# A nanobody against a plasmid stabilization system protein

The starting design was a nanobody (VHH) that laid its CDR1 and CDR2 loops against a mostly helical face of its target, a plasmid stabilization system protein from the PVC group of bacteria. All structures and binding outcomes described here were computed, and none was measured.

Target sequence: MNVQLSGEAERDLLNGVAFYDGGDRHAGDHFLESLTTDLRSLSFLGGVHAMRHGYHCMSASRFPFAIYYAVDSGSIFVIAILDERRDPGWIANRLQLG

Starting nanobody: QLQLVESGGGLVQAGGSMRLSCAASRNVRLMETGWHRQAPGKQRELVAKIYIIDTDYADSVKGRFTISRDNTKNTVYLQMNSLKVEDTAVYYCAATDVDTGETYWGQGTQVTVSS

A model of the two together, with the target as the first chain:
Amino acid sequence: MNVQLSGEAERDLLNGVAFYDGGDRHAGDHFLESLTTDLRSLSFLGGVHAMRHGYHCMSASRFPFAIYYAVDSGSIFVIAILDERRDPGWIANRLQLG
Amino acid sequence: QLQLVESGGGLVQAGGSMRLSCAASRNVRLMETGWHRQAPGKQRELVAKIYIIDTDYADSVKGRFTISRDNTKNTVYLQMNSLKVEDTAVYYCAATDVDTGETYWGQGTQVTVSS
Repeated sequence: MNVQLSGEAERDLLNGVAFYDGGDRHAGDHFLESLTTDLRSLSFLGGVHAMRHGYHCMSASRFPFAIYYAVDSGSIFVIAILDERRDPGWIANRLQLG
Repeated sequence: QLQLVESGGGLVQAGGSMRLSCAASRNVRLMETGWHRQAPGKQRELVAKIYIIDTDYADSVKGRFTISRDNTKNTVYLQMNSLKVEDTAVYYCAATDVDTGETYWGQGTQVTVSS
């Protein structure tokens, strides 16, 4: 299946990189590499994850992030990549107002 | 300033495999990076490019070539399988800043596929 990032999901990913850049040296690189690997796995695993807030939700393998996506006509559309530690109400609102 | 240095080229028999590497002088994780090639008497053409999870390939190499990137090593790779004589070219690494549109080029590495 083809995997595509929405503009909002791309911004989410880059914001996460910037957040980890503020920490340990190379942490942003490791975040991007790990998240990219998780995102690419959806080409094979897309659709198998449980639904949260109306979207499939995959937990990132090495970071406390969740990848929210929809399946449409054999394509995977990633709509958000959010820190799981954020306020649950904020997450719900982001995914509803999307 | 960004510098790109290609390696891994050489002589290979048709049907063989080869892996090209492009070492960047700084982190290129937020740039579109890729490979172009120029065969004798032809214009330079896109071979493959990668930006985040998005990859694009020339039709002539789809299914045979794979682009990848290791951002912790500032390195872009091109895995070339099932090589054909027509893949003979100088292969150039490129990196484009998606915000400014500025493109940086390597000096190229020769790939020669013999029959």

Numbering runs sequentially along each chain and follows no antibody scheme. In CDR1, Asn27 hydrogen-bonded to target Asp29, while Arg29 lay against target Val17 and Leu32 and formed salt bridges with Asp21 and Asp29. In CDR2, Tyr51 hydrogen-bonded to target Glu10, and Ile52 rested on that glutamate and made a backbone hydrogen bond to target Arg40. Binder Ile53 sat between the target's strand residues Val3 and Leu5 and its helical residues Thr36, Leu39 and Arg40. Framework Asp70 lay near the like charge of target Glu33.

Each variant was built on the best design so far, called the parent, and every substitution was in the binder.

## 1. I50P

Proline replaced Ile50, a CDR2 residue that only grazed target Arg40. Predicted binding was weaker, and the starting design remained the parent. The variant could not be placed confidently on the target. Since the isoleucine touched so little, the likelier cause lay in the backbone, where proline removes an amide hydrogen and restricts the loop's shape.

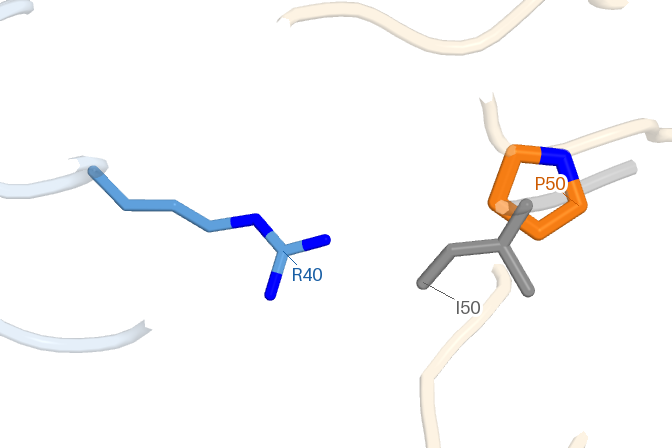
I50P laid onto the parent's pose near target Arg40, with the old side chain in gray, the new one in orange and the target in blue. Dashes in these pictures mark polar contacts in a single prediction; the description keeps to bonds found in a majority of the models.

## 2. I52M

Ile52, which leaned on target Glu10 and made a backbone hydrogen bond to Arg40, became methionine. By the model, this variant was less likely to bind, and it was set aside. No reliable pose emerged. A long, flexible side chain may have fitted this spot less well than a compact, branched one.

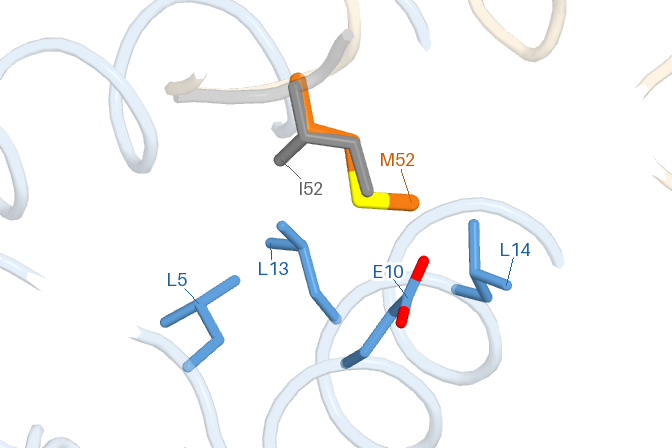
I52M with target Leu5, Glu10, Leu13 and Leu14.

## 3. R29K and I52L

Lysine replaced Arg29, which paired with target Asp21 and Asp29 over Val17 and Leu32, and leucine replaced Ile52 beside target Glu10. Predicted affinity increased, and both substitutions were carried forward.

Lys29 kept the arginine's contacts and added packing against target Gly28 and Asp29. Leu52 kept the isoleucine's and also reached target Leu13 and Leu14. Elsewhere, framework Asn71 gained a backbone hydrogen bond to target Glu33, while binder Tyr51 lost its bond to Glu10 and binder Ile53 its packing against Arg40. Both new side chains seemed to fit more closely, but this variant could not divide the credit between them.

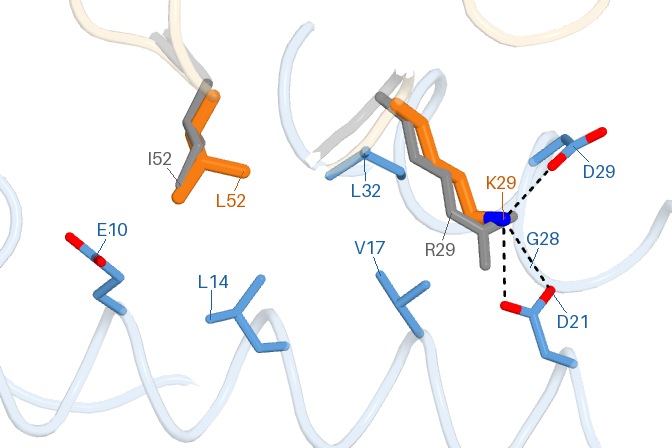
R29K and I52L with target Glu10, Leu14, Val17, Asp21, Gly28, Asp29 and Leu32.

## 4. N27Y

Asn27, a hydrogen-bond partner of target Asp29, was changed to tyrosine. Predicted binding was reduced, so asparagine stayed. The tyrosine lay against target Arg25 and Asp29 and hydrogen-bonded to Arg25. Binder Tyr51 regained its bond to Glu10, and framework Asn71 added contacts with target Leu32 and Glu33. That these gains did not compensate suggested that the lost hydrogen bond to Asp29 mattered.

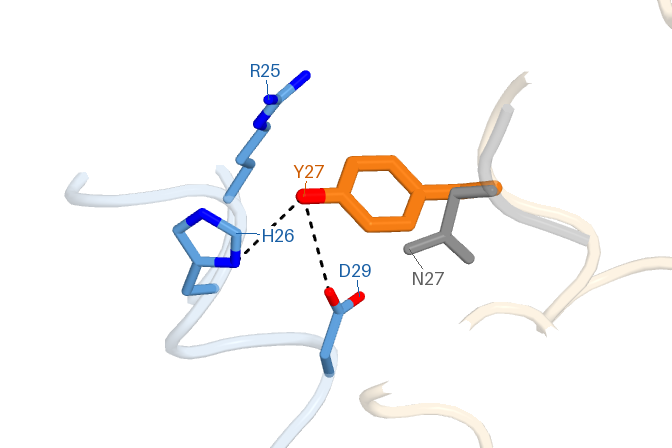
N27Y with target Arg25, His26 and Asp29.

## 5. I53S

Serine took the place of Ile53, which nestled among target Val3, Leu5, Thr36 and Leu39. Predicted affinity decreased sharply, and the parent was kept. The model found no convincing arrangement for the complex. A small polar side chain presumably could not fill the largely hydrophobic patch between strand and helix.

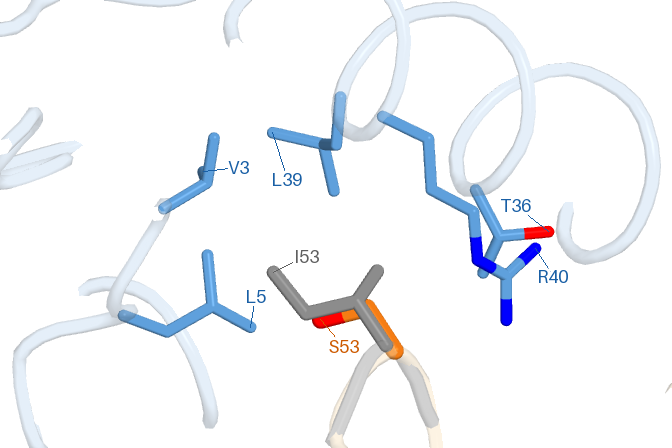
I53S laid onto the parent's pose, with target Val3, Leu5, Thr36, Leu39 and Arg40.

## 6. Y51N and L52F

Tyr51, then only brushing target Glu10 and Leu14, became asparagine, while Leu52, seated against target Glu10, Leu13 and Leu14, became phenylalanine. The pair was far less likely to bind, by the model, and neither substitution was retained. There was no dependable pose to inspect. Removing the ring at 51, crowding the site at 52, or both could have been responsible.

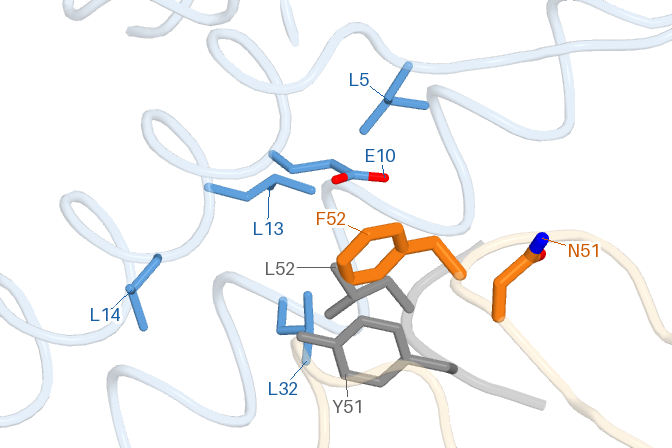
Y51N and L52F with target Leu5, Glu10, Leu13, Leu14 and Leu32.

## 7. L30I

In CDR1, isoleucine replaced Leu30, which made only glancing contact with target Leu14 and Val17. Predicted binding improved, and this variant became the parent.

Ile30 now packed against target Leu14. Binder Tyr51 both rested on and hydrogen-bonded to target Glu10, and binder Ile53 again packed against Arg40. In the framework, Asp70 no longer sat near target Glu33, although Asn71 lost its backbone bond to that residue and Thr72 its contact with target His30. Moving the side chain's branch point may have let the whole nanobody settle into a better position.

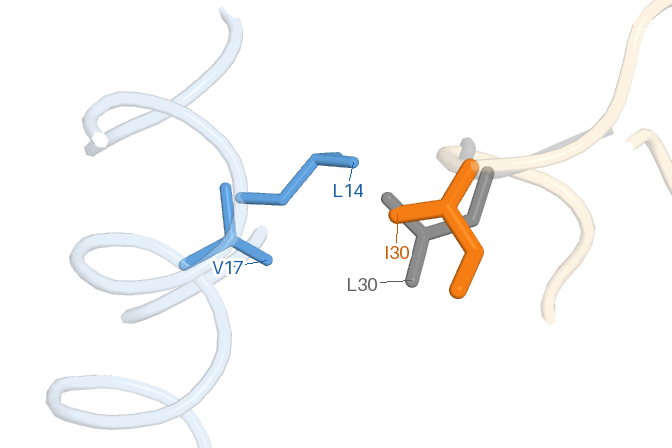
L30I with target Leu14 and Val17.

## 8. K29R

Lys29 ran along target Val17, Gly28, Asp29 and Leu32 and formed salt bridges with Asp21 and Asp29. When it was returned to arginine, predicted binding was much weaker, and lysine was retained. Arginine preserved both salt bridges but packed only against Leu32. Framework Asn71 also lost contact with target Asp29, and Thr72 with target His26 and Asp29. Charge alone was apparently not enough, and the broad guanidinium group may have prevented a close approach.

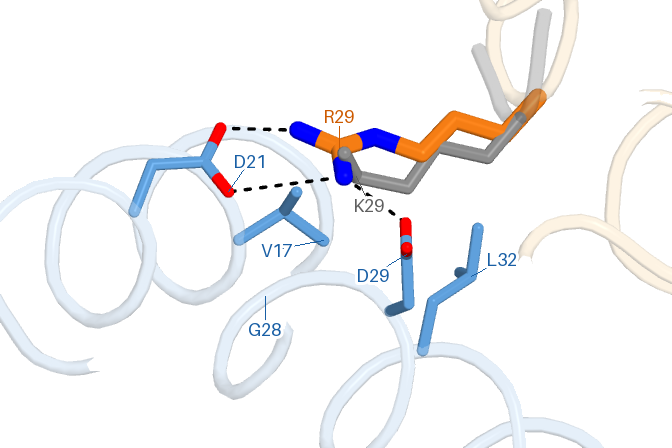
K29R with target Val17, Asp21, Gly28, Asp29 and Leu32.

## 9. Y51K

Lysine was substituted for Tyr51, which lay against target Glu10 and hydrogen-bonded to it. Predicted affinity decreased greatly, leaving the parent in place. Although lysine could in principle pair with the glutamate, no trustworthy pose was obtained. A flexible, charged chain was probably a poor stand-in for a rigid ring with a well-placed hydroxyl.

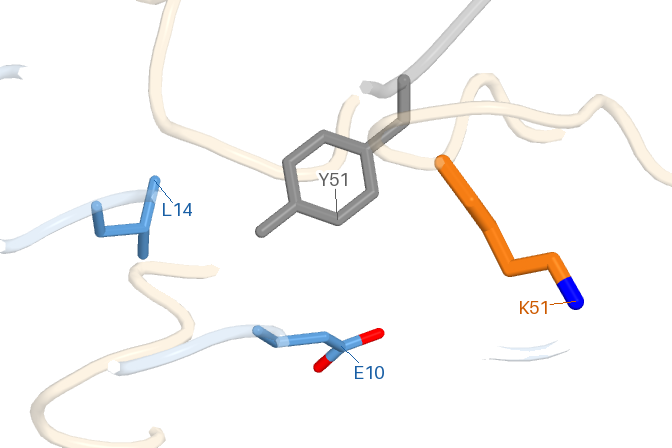
Y51K with target Glu10 and Leu14.

## 10. T55I

Thr55, a CDR2 residue in marginal contact with target Arg40, became isoleucine. Predicted binding was stronger, and Ile55 passed into the parent. The new side chain scarcely reached Arg40 either, so the contacts did not explain the gain. An indirect effect on the loop was possible.

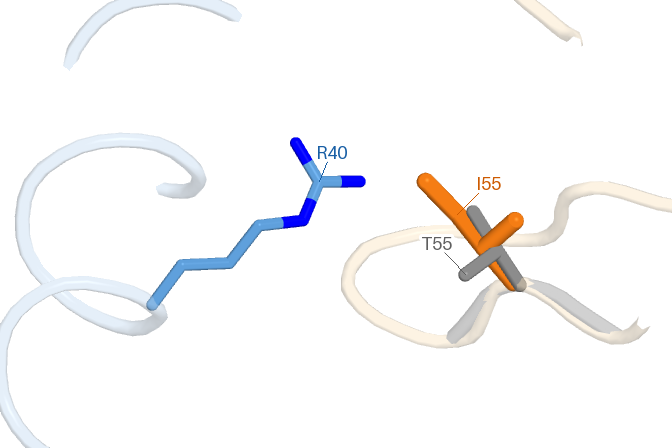
T55I with target Arg40.

## 11. K29R

With Ile55 now present, arginine again replaced Lys29, which bridged target Asp21 and Asp29 and lay along Val17, Gly28, Asp29 and Leu32. The model judged the variant much less likely to bind, and lysine stayed. This time arginine held on to Val17 as well as Leu32 and both salt bridges. The loss common to both K29R variants was packing against Gly28 and Asp29, which pointed to that close fit as lysine's likely advantage.

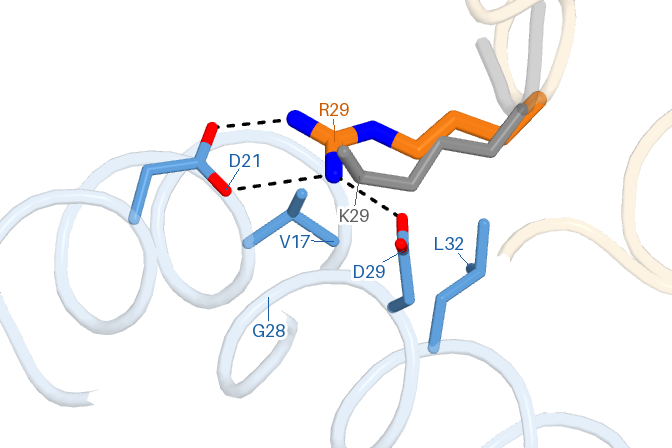
K29R among target Val17, Asp21, Gly28, Asp29 and Leu32.

## 12. N27H

Histidine replaced Asn27, which hydrogen-bonded to target Asp29. Predicted binding was greatly reduced, and the substitution was dropped. His27 only skimmed target Arg25 and Asp29. Histidine can donate a hydrogen bond, but its ring apparently could not reproduce the geometry of the asparagine amide.

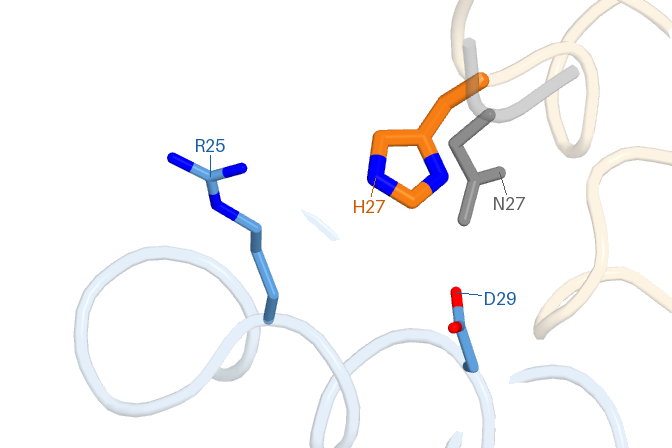
N27H with target Arg25 and Asp29.

## 13. L52V

Leu52, which in this parent packed against target Glu10 and Leu13 and made a backbone hydrogen bond to Arg40, was shortened to valine. A large decrease in predicted affinity followed, and leucine was kept. Val52 retained the backbone bond but neither packing contact, and neighboring Ile53 lost its own backbone bond to target Arg40. Valine was probably too short to reach the helix.

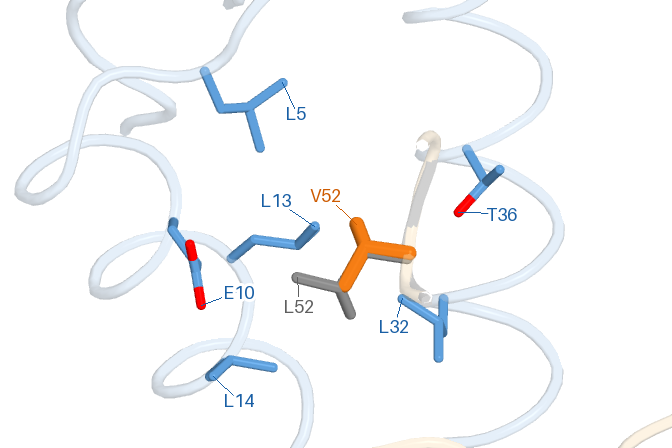
L52V with target Leu5, Glu10, Leu13, Leu14, Leu32 and Thr36.

## 14. N27R

Asn27, still bonded to target Asp29, was exchanged for arginine. The result was weaker predicted binding, so the parent stood. Arg27 formed a salt bridge with target Asp21 and gave up the bond to Asp29. Tyrosine, histidine and arginine had each lost that bond and each fallen behind, suggesting that it was worth more than the contacts a larger residue could reach.

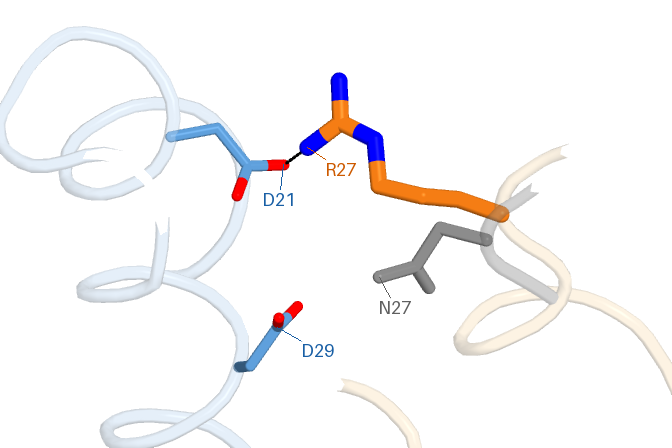
N27R with target Asp21 and Asp29.

## 15. I55Y

Tyrosine replaced Ile55, which lay just within reach of target Arg40. Predicted binding was essentially unchanged, and the parent kept isoleucine. The ring packed against Arg40, but binder Leu52 lost its backbone hydrogen bond to the same residue. The gain and the loss may have roughly cancelled.

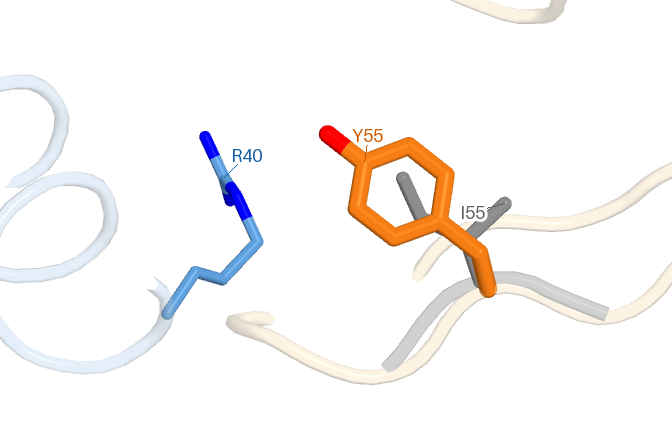
I55Y with target Arg40.

## 16. Y51F and I55M

Phenylalanine replaced Tyr51, the packing and hydrogen-bond partner of target Glu10, and methionine replaced Ile55 at the edge of target Arg40. Together they made predicted binding far weaker, and neither was carried forward.

Phe51 still lay against Glu10 but had no hydroxyl to bond with it, and Met55 hardly met Arg40. Binder Leu52 lost its backbone bond to Arg40, and framework Asn71 and Thr72 lost contact with target Asp29 and His26, respectively. Binder Asp54 came near the like charge of Glu10. New packing between binder Ile30 and target Val17, and a salt bridge from binder Asp99 to target Arg11, did not make up the difference. The missing hydroxyl was a plausible cause, though neither substitution was tested alone.

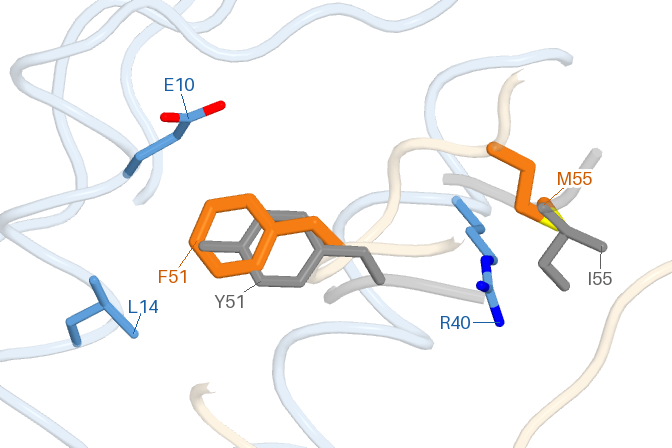
Y51F and I55M with target Glu10, Leu14 and Arg40.

## 17. L52F

Leu52, lying against target Glu10 and Leu13, became phenylalanine, this time as a single substitution. By the model, the variant was far less likely to bind, and it was discarded. It gave no well-defined pose. The ring was probably too bulky for this site, and it could have accounted for the result of variant 6, although Y51N may also have contributed there.

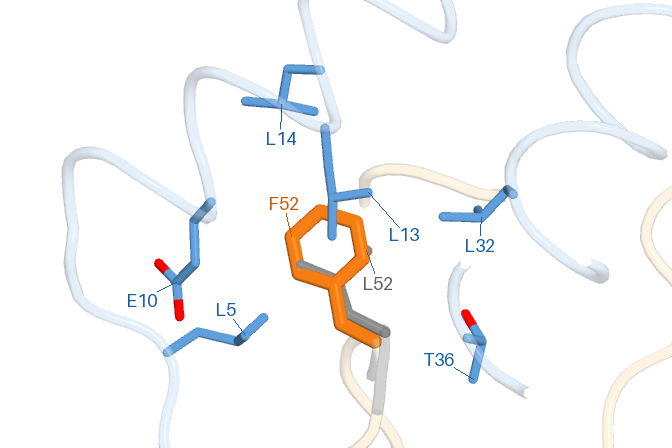
L52F with target Leu5, Glu10, Leu13, Leu14, Leu32 and Thr36.

## 18. I50L

Ile50, in faint contact with target Arg40, was changed to leucine. Predicted affinity stayed about level, and the parent was not replaced. Leu50 was just as peripheral. Set beside I50P, this suggested that the position could accept a similar aliphatic residue as long as the backbone was left undisturbed.

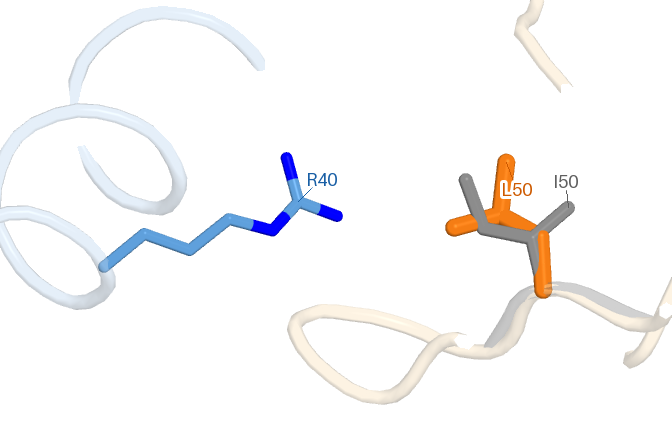
I50L with target Arg40.

## 19. Y51R and D54G

Arginine replaced Tyr51, which rested on and bonded to target Glu10, and glycine replaced Asp54, which lightly touched target Val3. Predicted binding was sharply reduced, and the parent was retained. The complex could not be modelled with confidence. The outcome resembled that of Y51K, making loss of the tyrosine a reasonable suspect, but glycine might also have loosened the loop.

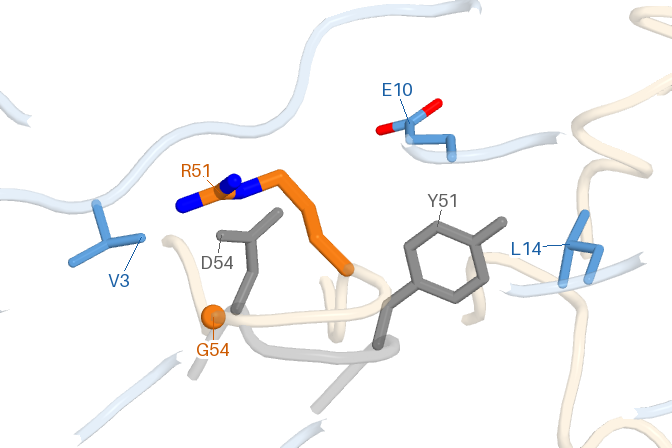
Y51R and D54G with target Val3, Glu10 and Leu14.

## The final design and what this target wants

The best design was variant 10, which carried R29K, L30I, I52L and T55I. Its predicted binding was far stronger than that of the start, and its interface was modelled with confidence.

Final nanobody: QLQLVESGGGLVQAGGSMRLSCAASRNVKIMETGWHRQAPGKQRELVAKIYLIDIDYADSVKGRFTISRDNTKNTVYLQMNSLKVEDTAVYYCAATDVDTGETYWGQGTQVTVSS

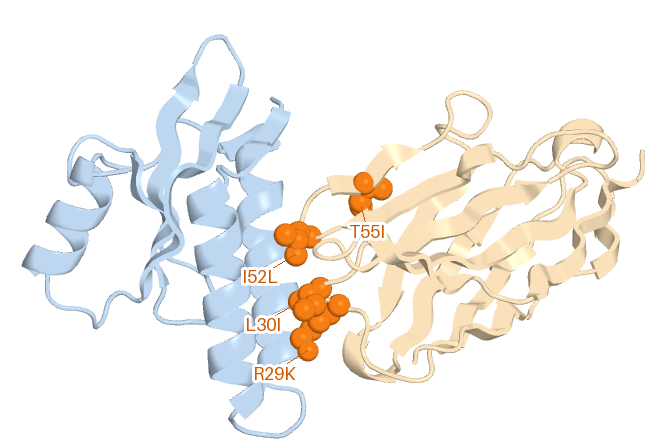
The whole final complex, with the target in pale blue, the binder in pale orange and the side chains that differ from the start as orange spheres.

In CDR1, the predictions favored asparagine at 27 to hydrogen-bond with target Asp29, and lysine at 29 to pair with target Asp21 and Asp29 while lying close against the helices. Isoleucine at 30 supplied packing against target Leu14. Framework Asn71 and Thr72 extended this side of the interface over target Asp29 and His26, though neither was varied.

In CDR2, they favored tyrosine at 51, offering both a ring and a hydroxyl to target Glu10, and leucine at 52, sized to fit against Glu10 and Leu13. Position 53 called for a hydrophobic side chain such as isoleucine among target Val3, Leu5, Thr36 and Leu39, and both 52 and 53 made backbone hydrogen bonds to target Arg40. The margins were more forgiving: isoleucine or leucine served at 50, and isoleucine or tyrosine at 55.

The predictions argued against proline at 50, serine at 53, arginine at 29, larger residues at 27, a positive charge in place of Tyr51, and valine, methionine or phenylalanine at 52. Although the target face carried several acidic residues, positive charge was favored only where the side chain's shape also fitted.